# Tuning a nanobody against ribosomal protein eS6

Our target was small ribosomal subunit protein eS6 from the Asgard group: MKIVINDPKLGKSLQKEVSEEKIRSLIGLKIGETISGTIFEYQGYEFKISGGSDSDGVPMRPDVHGGIRKRLFVSKGPGFKPAKLKRKGIRKKKMIRGNIITEDIAQINLIITKWGKEPIFKVEKKPKEKKSKK

Our starting nanobody, numbered sequentially along its chain: EVQLVESGGGLVQPGGSLRLSCTASGMDIRRRFVGWYRQAPGNQRELAATITILDILIYADSVKGRFTISRDKNTVYLQMNSLKPEDTAVYYCHLVLQGRDRGLNEYWGQGTQVTVSS

Computed backbone of the complex, before any changes:
């Protein structure tokens, strides 16, 4: 189970493994809502839920209300092949998930909206040398 | 404004029990995020137990099977059984409300000390 934290000021993201219990604490919230970072040990931070996916990788959509999977027809879109070699009447159903976090959600995408005192993007060990470029 | 009043802490021997209470004055806390965090000396504040807006009960692994969280209209409880010295901490009541002006309103109690020692 994981969260992806995006810091829009730094233009950086990190992925943090979190316990299933911590993901379950967000059940009932939806994309666009703000949460306290306290449950993830980021006291003082606030995050906006920007998206997520379930355990099968089915993405959440902010424009689909609810917490269930739905198959929606997608007659056009990226990756759809309109070639006439396809049989007539072929339309791509894409599995999508609604905008509410449920027990099946395995990844939650977050954007920092309020910064706490301790930085999330901590010291990095490797930038101590750049001379190896030549 | 919401005020959280905690009670029920104290000194207890290993294996003993305590029941913590936290009353949210003038606030119906059903269908809210409400629960208990704890902080041992030298450690970060950590989750002990919480109830979600859908009444899902969440426990830290270290307290599962020993602690039971519950609530009524304006009070959240933590029944702590089979207490261990590792449970020694300040326990904080925690309530989260959606703010009317585009934010969270996050409230903390002042904390109640629980000490498990012979």
């Amino acid at each position: 189970m994981k969260i992806v934290i995006n810091d829009p000021k730094l233009g950086k993201s990190l992925q943090k493994e979190v316990s299933e219990e911590k993901i379950r604490s967000l059940i009932g919230l939806k994309i666009g809502e703000t949460i306290s970072g306290t449950i993830f040990e980021y006291q003082g931070y606030e995050f906006k839920i920007s998206g997520g996916s379930d355990s099968d990788g089915v993405p959440m959509r902010p424009d689909v209300h609810g917490g269930i999977r739905k198959r929606l027809f997608v007659s056009k879109g990226p990756g759809f092949k309109p070639a006439k070699l396809k049989r007539k009447g072929i339309r791509k159903k894409k599995m999508i998930r609604g905008n509410i976090i449920t027990e099946d959600i395995a990844q939650i995408n977050l954007i920092i909206t309020k910064w706490g005192k301790e930085p999330i993007f901590k010291v990095e060990k490797k930038p101590k040398e750049k001379k190896s470029k030549k | 404004e919401v005020q959280l009043v905690e009670s029920g802490g104290g000194l207890v021997q290993p294996g003993g029990s305590l029941r913590l209470s936290c009353t949210a004055s003038g606030m119906d806390i059903r269908r809210r995020f409400v629960g208990w965090y704890r902080q041992a000396p030298g450690n970060q504040r950590e989750l002990a137990a919480t109830i979600t807006i859908l009444d899902i009960l969440i426990y830290a692994d270290s307290v599962k099977g020993r602690f039971t969280i519950s609530r009524d209209k304006n009070t959240v409880y933590l029944q702590m059984n089979s207490l261990k010295p590792e449970d020694t901490a300040v326990y904080y009541c925690h309530l989260v409300l959606q703010g009317r002006d585009r934010g969270l309103n996050e409230y903390w109690g002042q904390g109640t000390q629980v000490t498990v020692s012979s």

Every structure and binding effect you will meet here, however plausible, was computed rather than measured.

## 1. E to Y at position 106

We began in the nanobody's CDR3, with E to Y at position 106. The starting design could not be placed reliably on the target, so E106 had no known partners.

The mutant's predicted affinity was lower than that of the starting design, which we kept. Its placement was uncertain too, leaving no contacts to explain the drop.

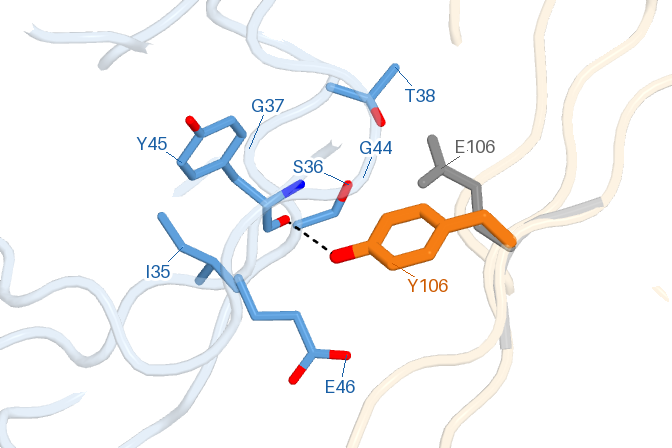
E to Y at position 106 near target S36, T38 and Y45, with the old binder overlaid on the new pose, the old side chain gray, the new one orange and target residues blue. These views use one predicted model apiece and draw its polar contacts as dashes; the discussion ignores those that don't recur across predictions.

## 2. V to L at position 96

Next came V to L at position 96, lengthening a hydrophobic CDR3 side chain whose contacts were likewise unknown.

Predicted binding went down, and V96 stayed. Again, no dependable pose emerged to tell us why.

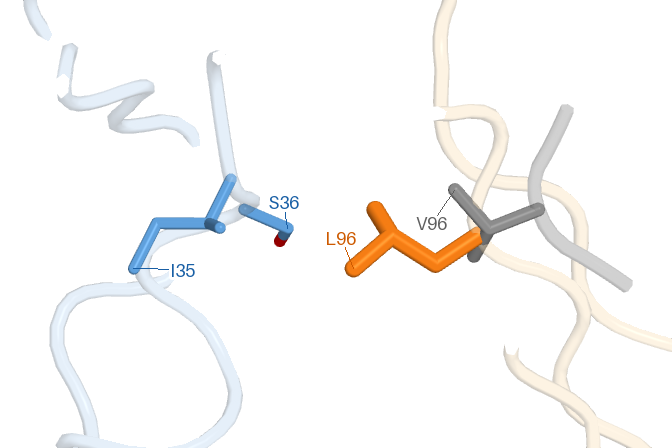
V to L at position 96, with target I35 and S36.

## 3. L to F at position 54

Over in CDR2, L to F at position 54 put an aromatic ring in place of a leucine with no established partners.

This mutation was predicted to strengthen binding greatly, and the mutant became the best design so far. Now we had a credible pose, with F54 lying against G28 and L29 in a target loop. Glycine leaves the backbone exposed, and a flat ring probably covered that surface and the neighboring leucine better than a branched chain could.

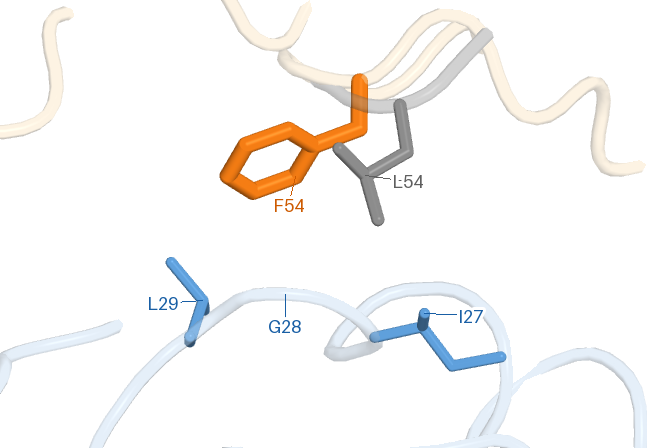
L to F at position 54, with target I27, G28 and L29.

## 4. L to Y at position 104

With F54 in place, we tried Y for L at position 104. This CDR3 leucine rested against the target's strand residues T34, I35, S36 and E46.

The predicted consequence was much weaker binding, so L104 stayed. The mutant had no reliable pose, and a large, rigid ring may have fitted poorly against those strands.

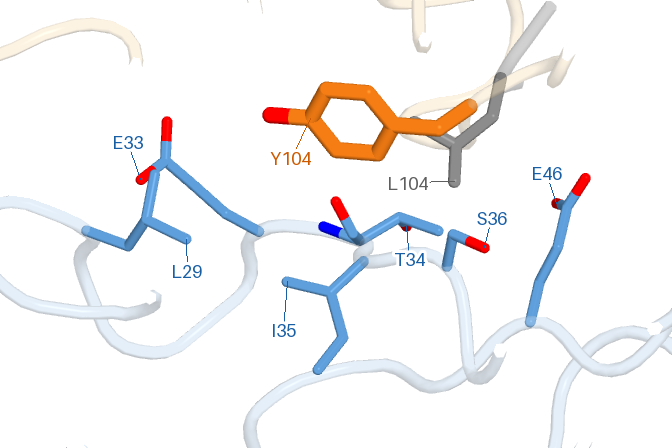
L to Y at position 104, overlaid on the earlier design's pose, with target T34, I35, S36 and E46.

## 5. L to Q at position 104

What about L to Q at position 104? Glutamine is closer in size to the leucine that covered target T34, I35, S36 and E46, but it is polar.

Computed affinity was far below that of the best design so far, and we kept leucine. The pose again became uncertain, suggesting that the site needed hydrophobic contact as well as a suitable size.

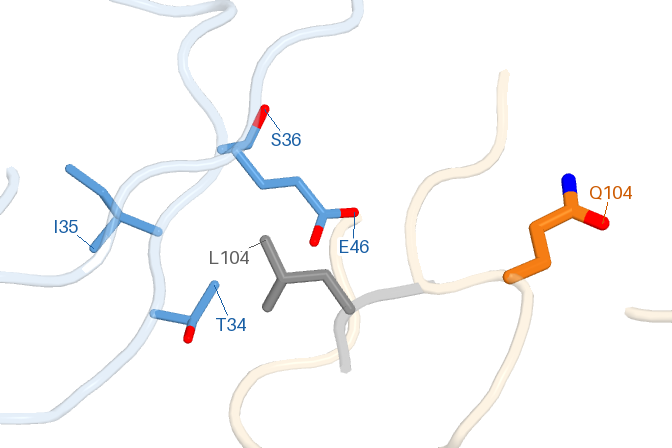
L to Q at position 104, overlaid on the earlier design's pose, with target T34, I35, S36 and E46.

## 6. I to V at position 58

Back in CDR2, I to V at position 58 trimmed one carbon from a side chain lying along the target's helix at E21, R24 and S25.

Predicted binding went up, and we carried V58 forward. The valine still touched E21 and S25, and although its contact with R24 dropped away, the backbone of binder L57 gained a hydrogen bond to that arginine. Perhaps the smaller side chain let this stretch settle differently against the helix.

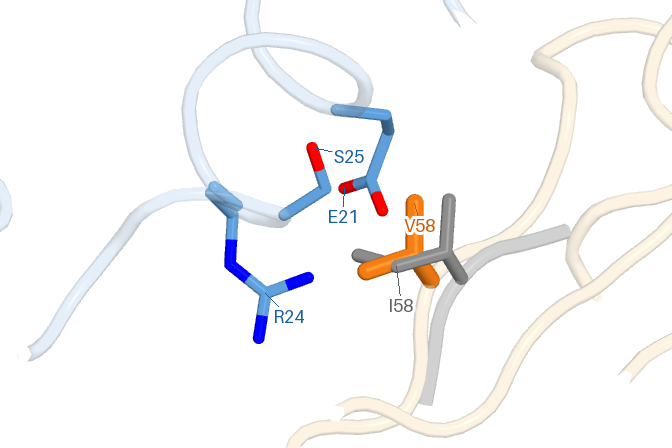
I to V at position 58, with target E21, R24 and S25.

## 7. G to F at position 103

G to F at position 103 added a large side chain to CDR3, where the glycine only grazed target E46.

The mutation weakened predicted binding sharply and was dropped. With no trustworthy pose, we could only infer that the ring crowded the interface or that the loop needed glycine's flexibility.

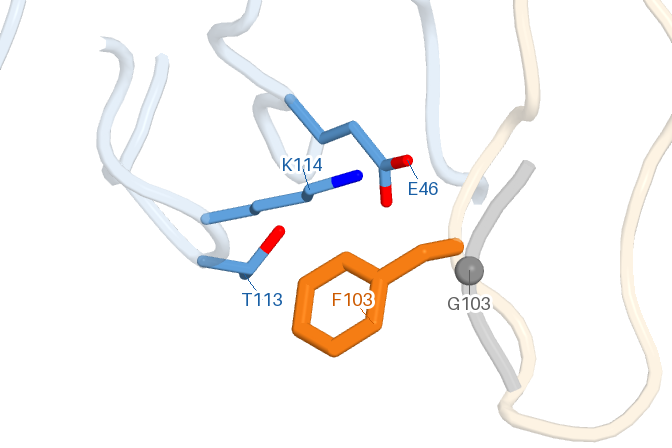
G to F at position 103, overlaid on the earlier design's pose, with target E46, T113 and K114.

## 8. G to T at position 103

G to T at position 103 put a small, polar side chain at that same glancing contact with target E46.

The modelled result was weaker binding, though less severely so than with phenylalanine, and G103 stayed. Threonine also just brushed E46, so the contacts gave no explanation. Both substitutions would restrict the backbone beside binder L104, which may have been their shared cost.

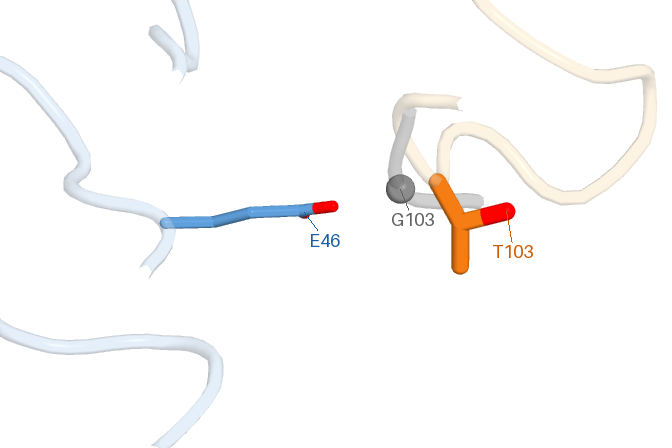
G to T at position 103, with target E46.

## 9. I to R at position 53

Then came I to R at position 53 in CDR2, where the isoleucine made only faint contact with target L29.

Predicted affinity was higher, making this mutant, with R53, F54 and V58, the best design so far. R53 formed a salt bridge with E33 on a target strand. The likely gain came from trading a little-used hydrophobic group for a positive charge long enough to reach that glutamate.

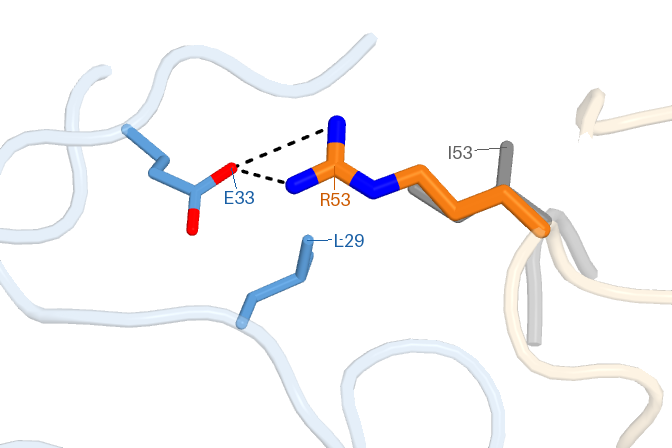
I to R at position 53, with target L29 and E33.

## 10. L to S at position 104

We returned to CDR3 for L to S at position 104. By now the leucine both covered target T34, I35, S36 and E46 and made a backbone hydrogen bond to E46.

Computed binding fell steeply, and we retained L104. Serine held no lasting contact with the target, presumably being too short and polar to cover the patch. Binder F54 gained contact with target I27, and binder Q98 hydrogen-bonded to the backbone of target T34, but these evidently did not compensate.

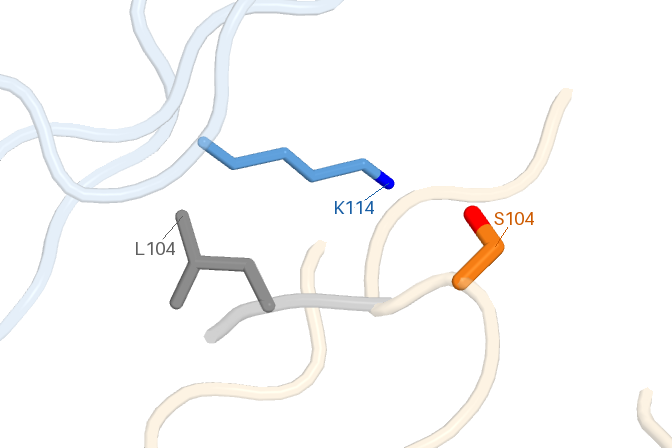
L to S at position 104, with the old binder overlaid on the new pose and target K114 drawn.

## 11. L to S at position 57

In CDR2, we tried L to S at position 57, a residue that hydrogen-bonded to target R24 through its backbone.

The mutation left predicted binding about the same, so L57 stayed. Serine made the same bond, as you might expect when the main chain does the work.

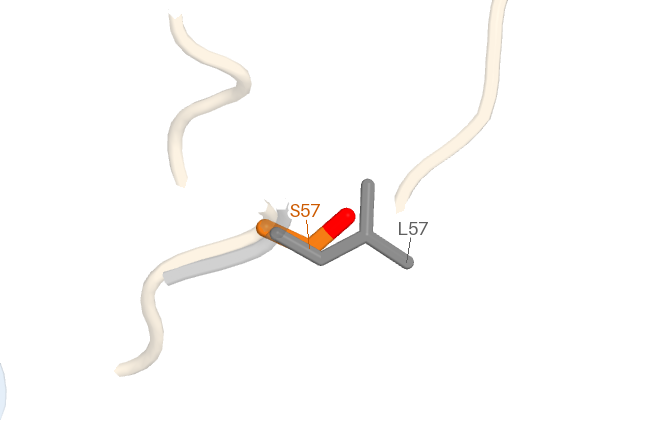
L to S at position 57, with no target residue near enough to be drawn.

## 12. T to V at position 52

T to V at position 52 swapped a hydroxyl for a methyl group in CDR2, where the threonine sat against S25 of the target's helix.

The predicted consequence was a large loss of binding, and we kept T52. The mutant could not be placed with confidence. Since the two side chains have nearly the same shape, the hydroxyl probably mattered, perhaps by supporting the loop, although no hydrogen bond from it to the target had appeared.

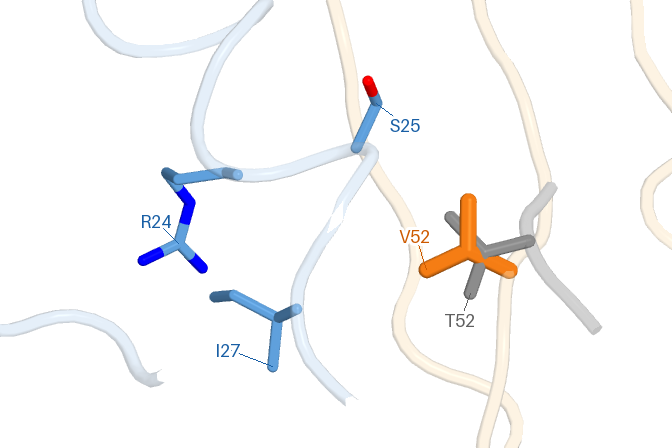
T to V at position 52, with target R24, S25 and I27.

## 13. E to T at position 106

Next was E to T at position 106. In the best design so far, this CDR3 glutamate hydrogen-bonded to target S36 and T38.

Modelled affinity was lower, so E106 remained. Threonine made no persistent target contact, and a new contact between binder F33 and target S25 did not make up the difference. Glutamate's reach and its carboxylate likely suited those hydroxyl-bearing residues, a combination that the earlier tyrosine also lacked.

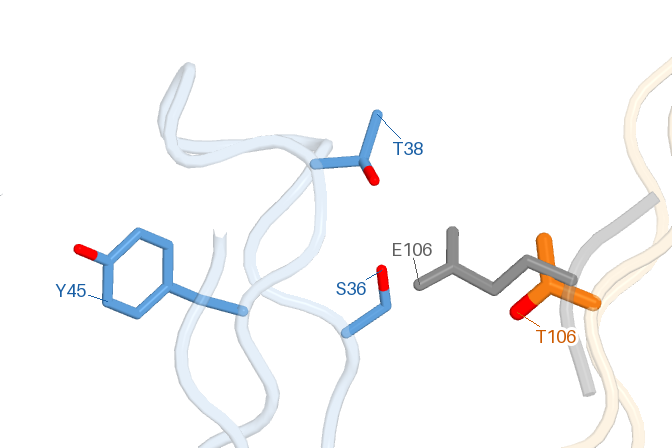
E to T at position 106, with target S36, T38 and Y45.

## 14. L to I at position 104

L to I at position 104 moved the branch point of the side chain covering target T34, I35, S36 and E46, at the residue whose backbone bonded to E46.

Predicted binding held roughly steady, and we stayed with leucine. Isoleucine covered the same patch but lost the backbone bond. Meanwhile, binder R102 gained a backbone hydrogen bond to target T34, and binder E106 settled against target S36. An aliphatic side chain of this size seemed to be sufficient.

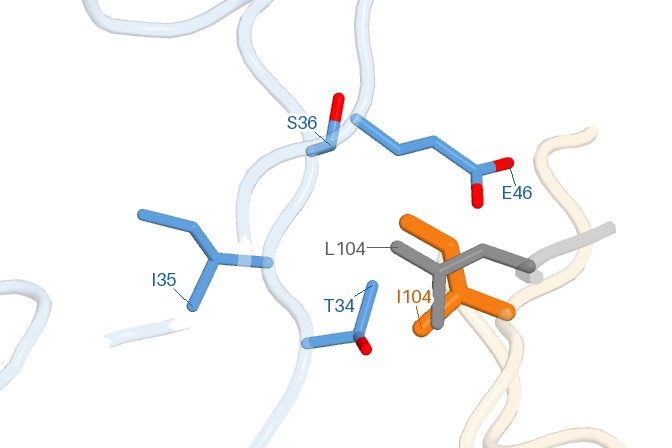
L to I at position 104, with target T34, I35, S36 and E46.

## 15. L to F at position 104

L to F at position 104 offered the same target patch, T34, I35, S36 and E46, a hydrophobic ring in place of leucine.

This was predicted to weaken binding greatly, so it was set aside. Phenylalanine touched the same residues, and binder E106 gained close contact with target S36. However, the backbone bond to E46 disappeared, and binder H94 lost contact with target T38. Isoleucine had given up that bond without penalty, so the likelier problem was a bulky ring displacing its neighbors.

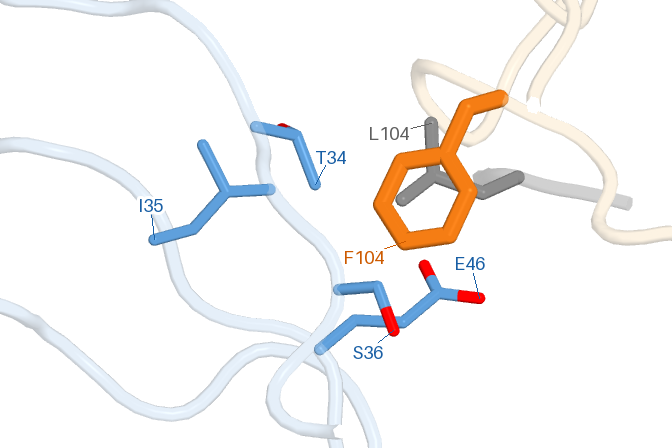
L to F at position 104, with target T34, I35, S36 and E46.

## 16. V to Y at position 58

V to Y at position 58 enlarged the CDR2 valine, which in the best design so far touched target E21, R24 and S25.

The computed effect was much weaker binding, and V58 stayed. No dependable pose remained, plausibly because there was too little room for tyrosine against the helix.

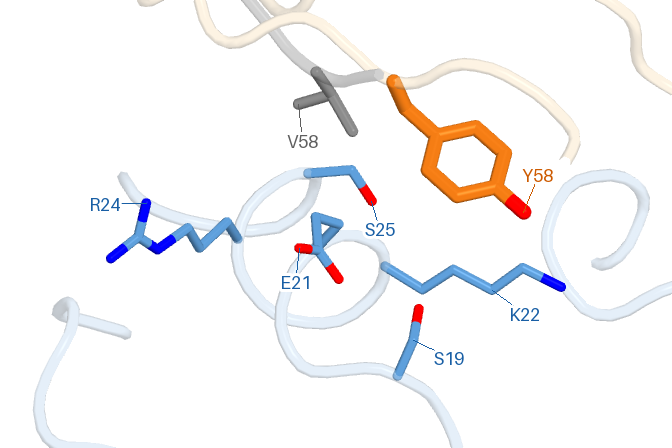
V to Y at position 58, with target E21, K22, R24 and S25.

## 17. V to I at position 58

V to I at position 58 restored the original residue opposite target E21, R24 and S25, this time with binder R53 present.

Predicted affinity was similar, and we kept valine. Isoleucine touched the same helix residues. Valine's earlier advantage may therefore have depended on the surrounding design, and the contacts did not settle why it faded.

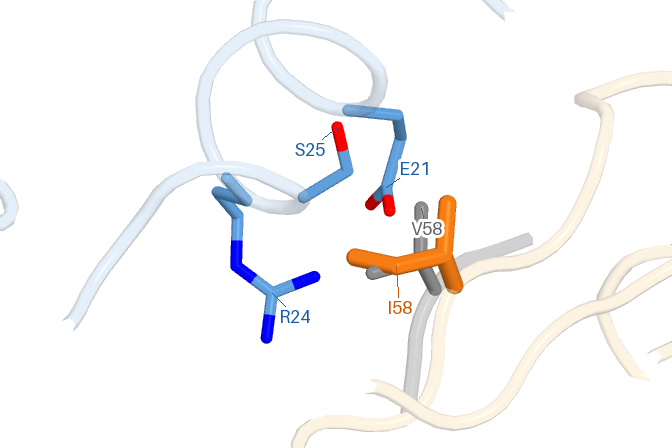
V to I at position 58, with target E21, R24 and S25.

## 18. Y to N at position 59

Y to N at position 59 replaced a CDR2 ring that only skimmed target E21 with a small amide.

Predicted binding stayed put, and Y59 was retained. Asparagine skimmed E21 too, suggesting that this position contributed little.

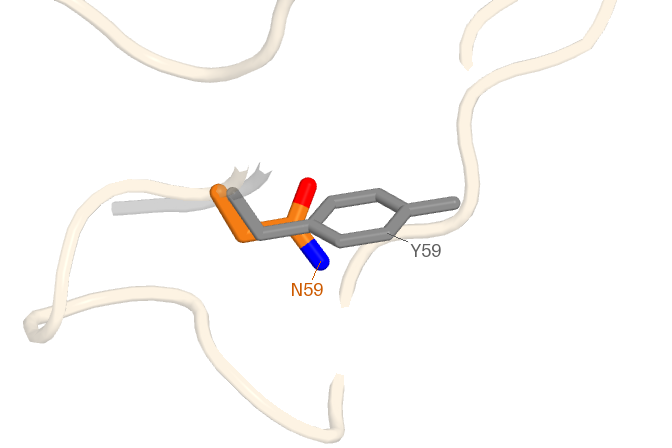
Y to N at position 59, with no target residue near enough to be drawn.

## What the predictions favored

The best design overall was mutant 9, carrying I to R at position 53, L to F at position 54 and I to V at position 58. Its predicted binding was far better than the start's, with moderate confidence in the modelled interface.

Here is its sequence: EVQLVESGGGLVQPGGSLRLSCTASGMDIRRRFVGWYRQAPGNQRELAATITRFDILVYADSVKGRFTISRDKNTVYLQMNSLKPEDTAVYYCHLVLQGRDRGLNEYWGQGTQVTVSS

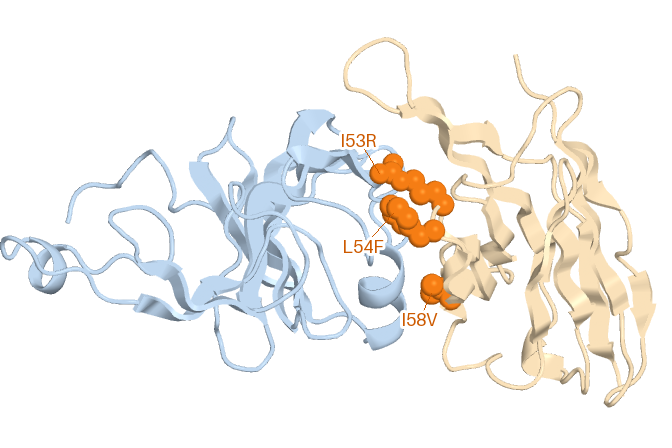
The final complex, with the target pale blue, the binder pale orange and the side chains that differ from the start as orange spheres.

So what did this target want? In CDR2, the predictions favored an aromatic F54 over target G28 and L29, and a positive R53 reaching target E33. Against the target's helix, they favored threonine at binder position 52 and a compact V or I at 58. Binder positions 57 and 59 tolerated smaller, polar side chains.

In CDR3, they favored L or I at 104 against the target's strands, glycine beside it at 103, and E106 for hydrogen bonds to target S36 and T38.

Other modelled contacts went untested by mutation. Binder Y37, L47, H94 and W108 gathered around the target's T38 and I39, binder I56 touched target I27, and binder K64 formed a salt bridge with target E21.

The predictions argued against rings or polar side chains at binder position 104, bulk at 58, adding a side chain at 103, shortening E106, and removing the hydroxyl of T52.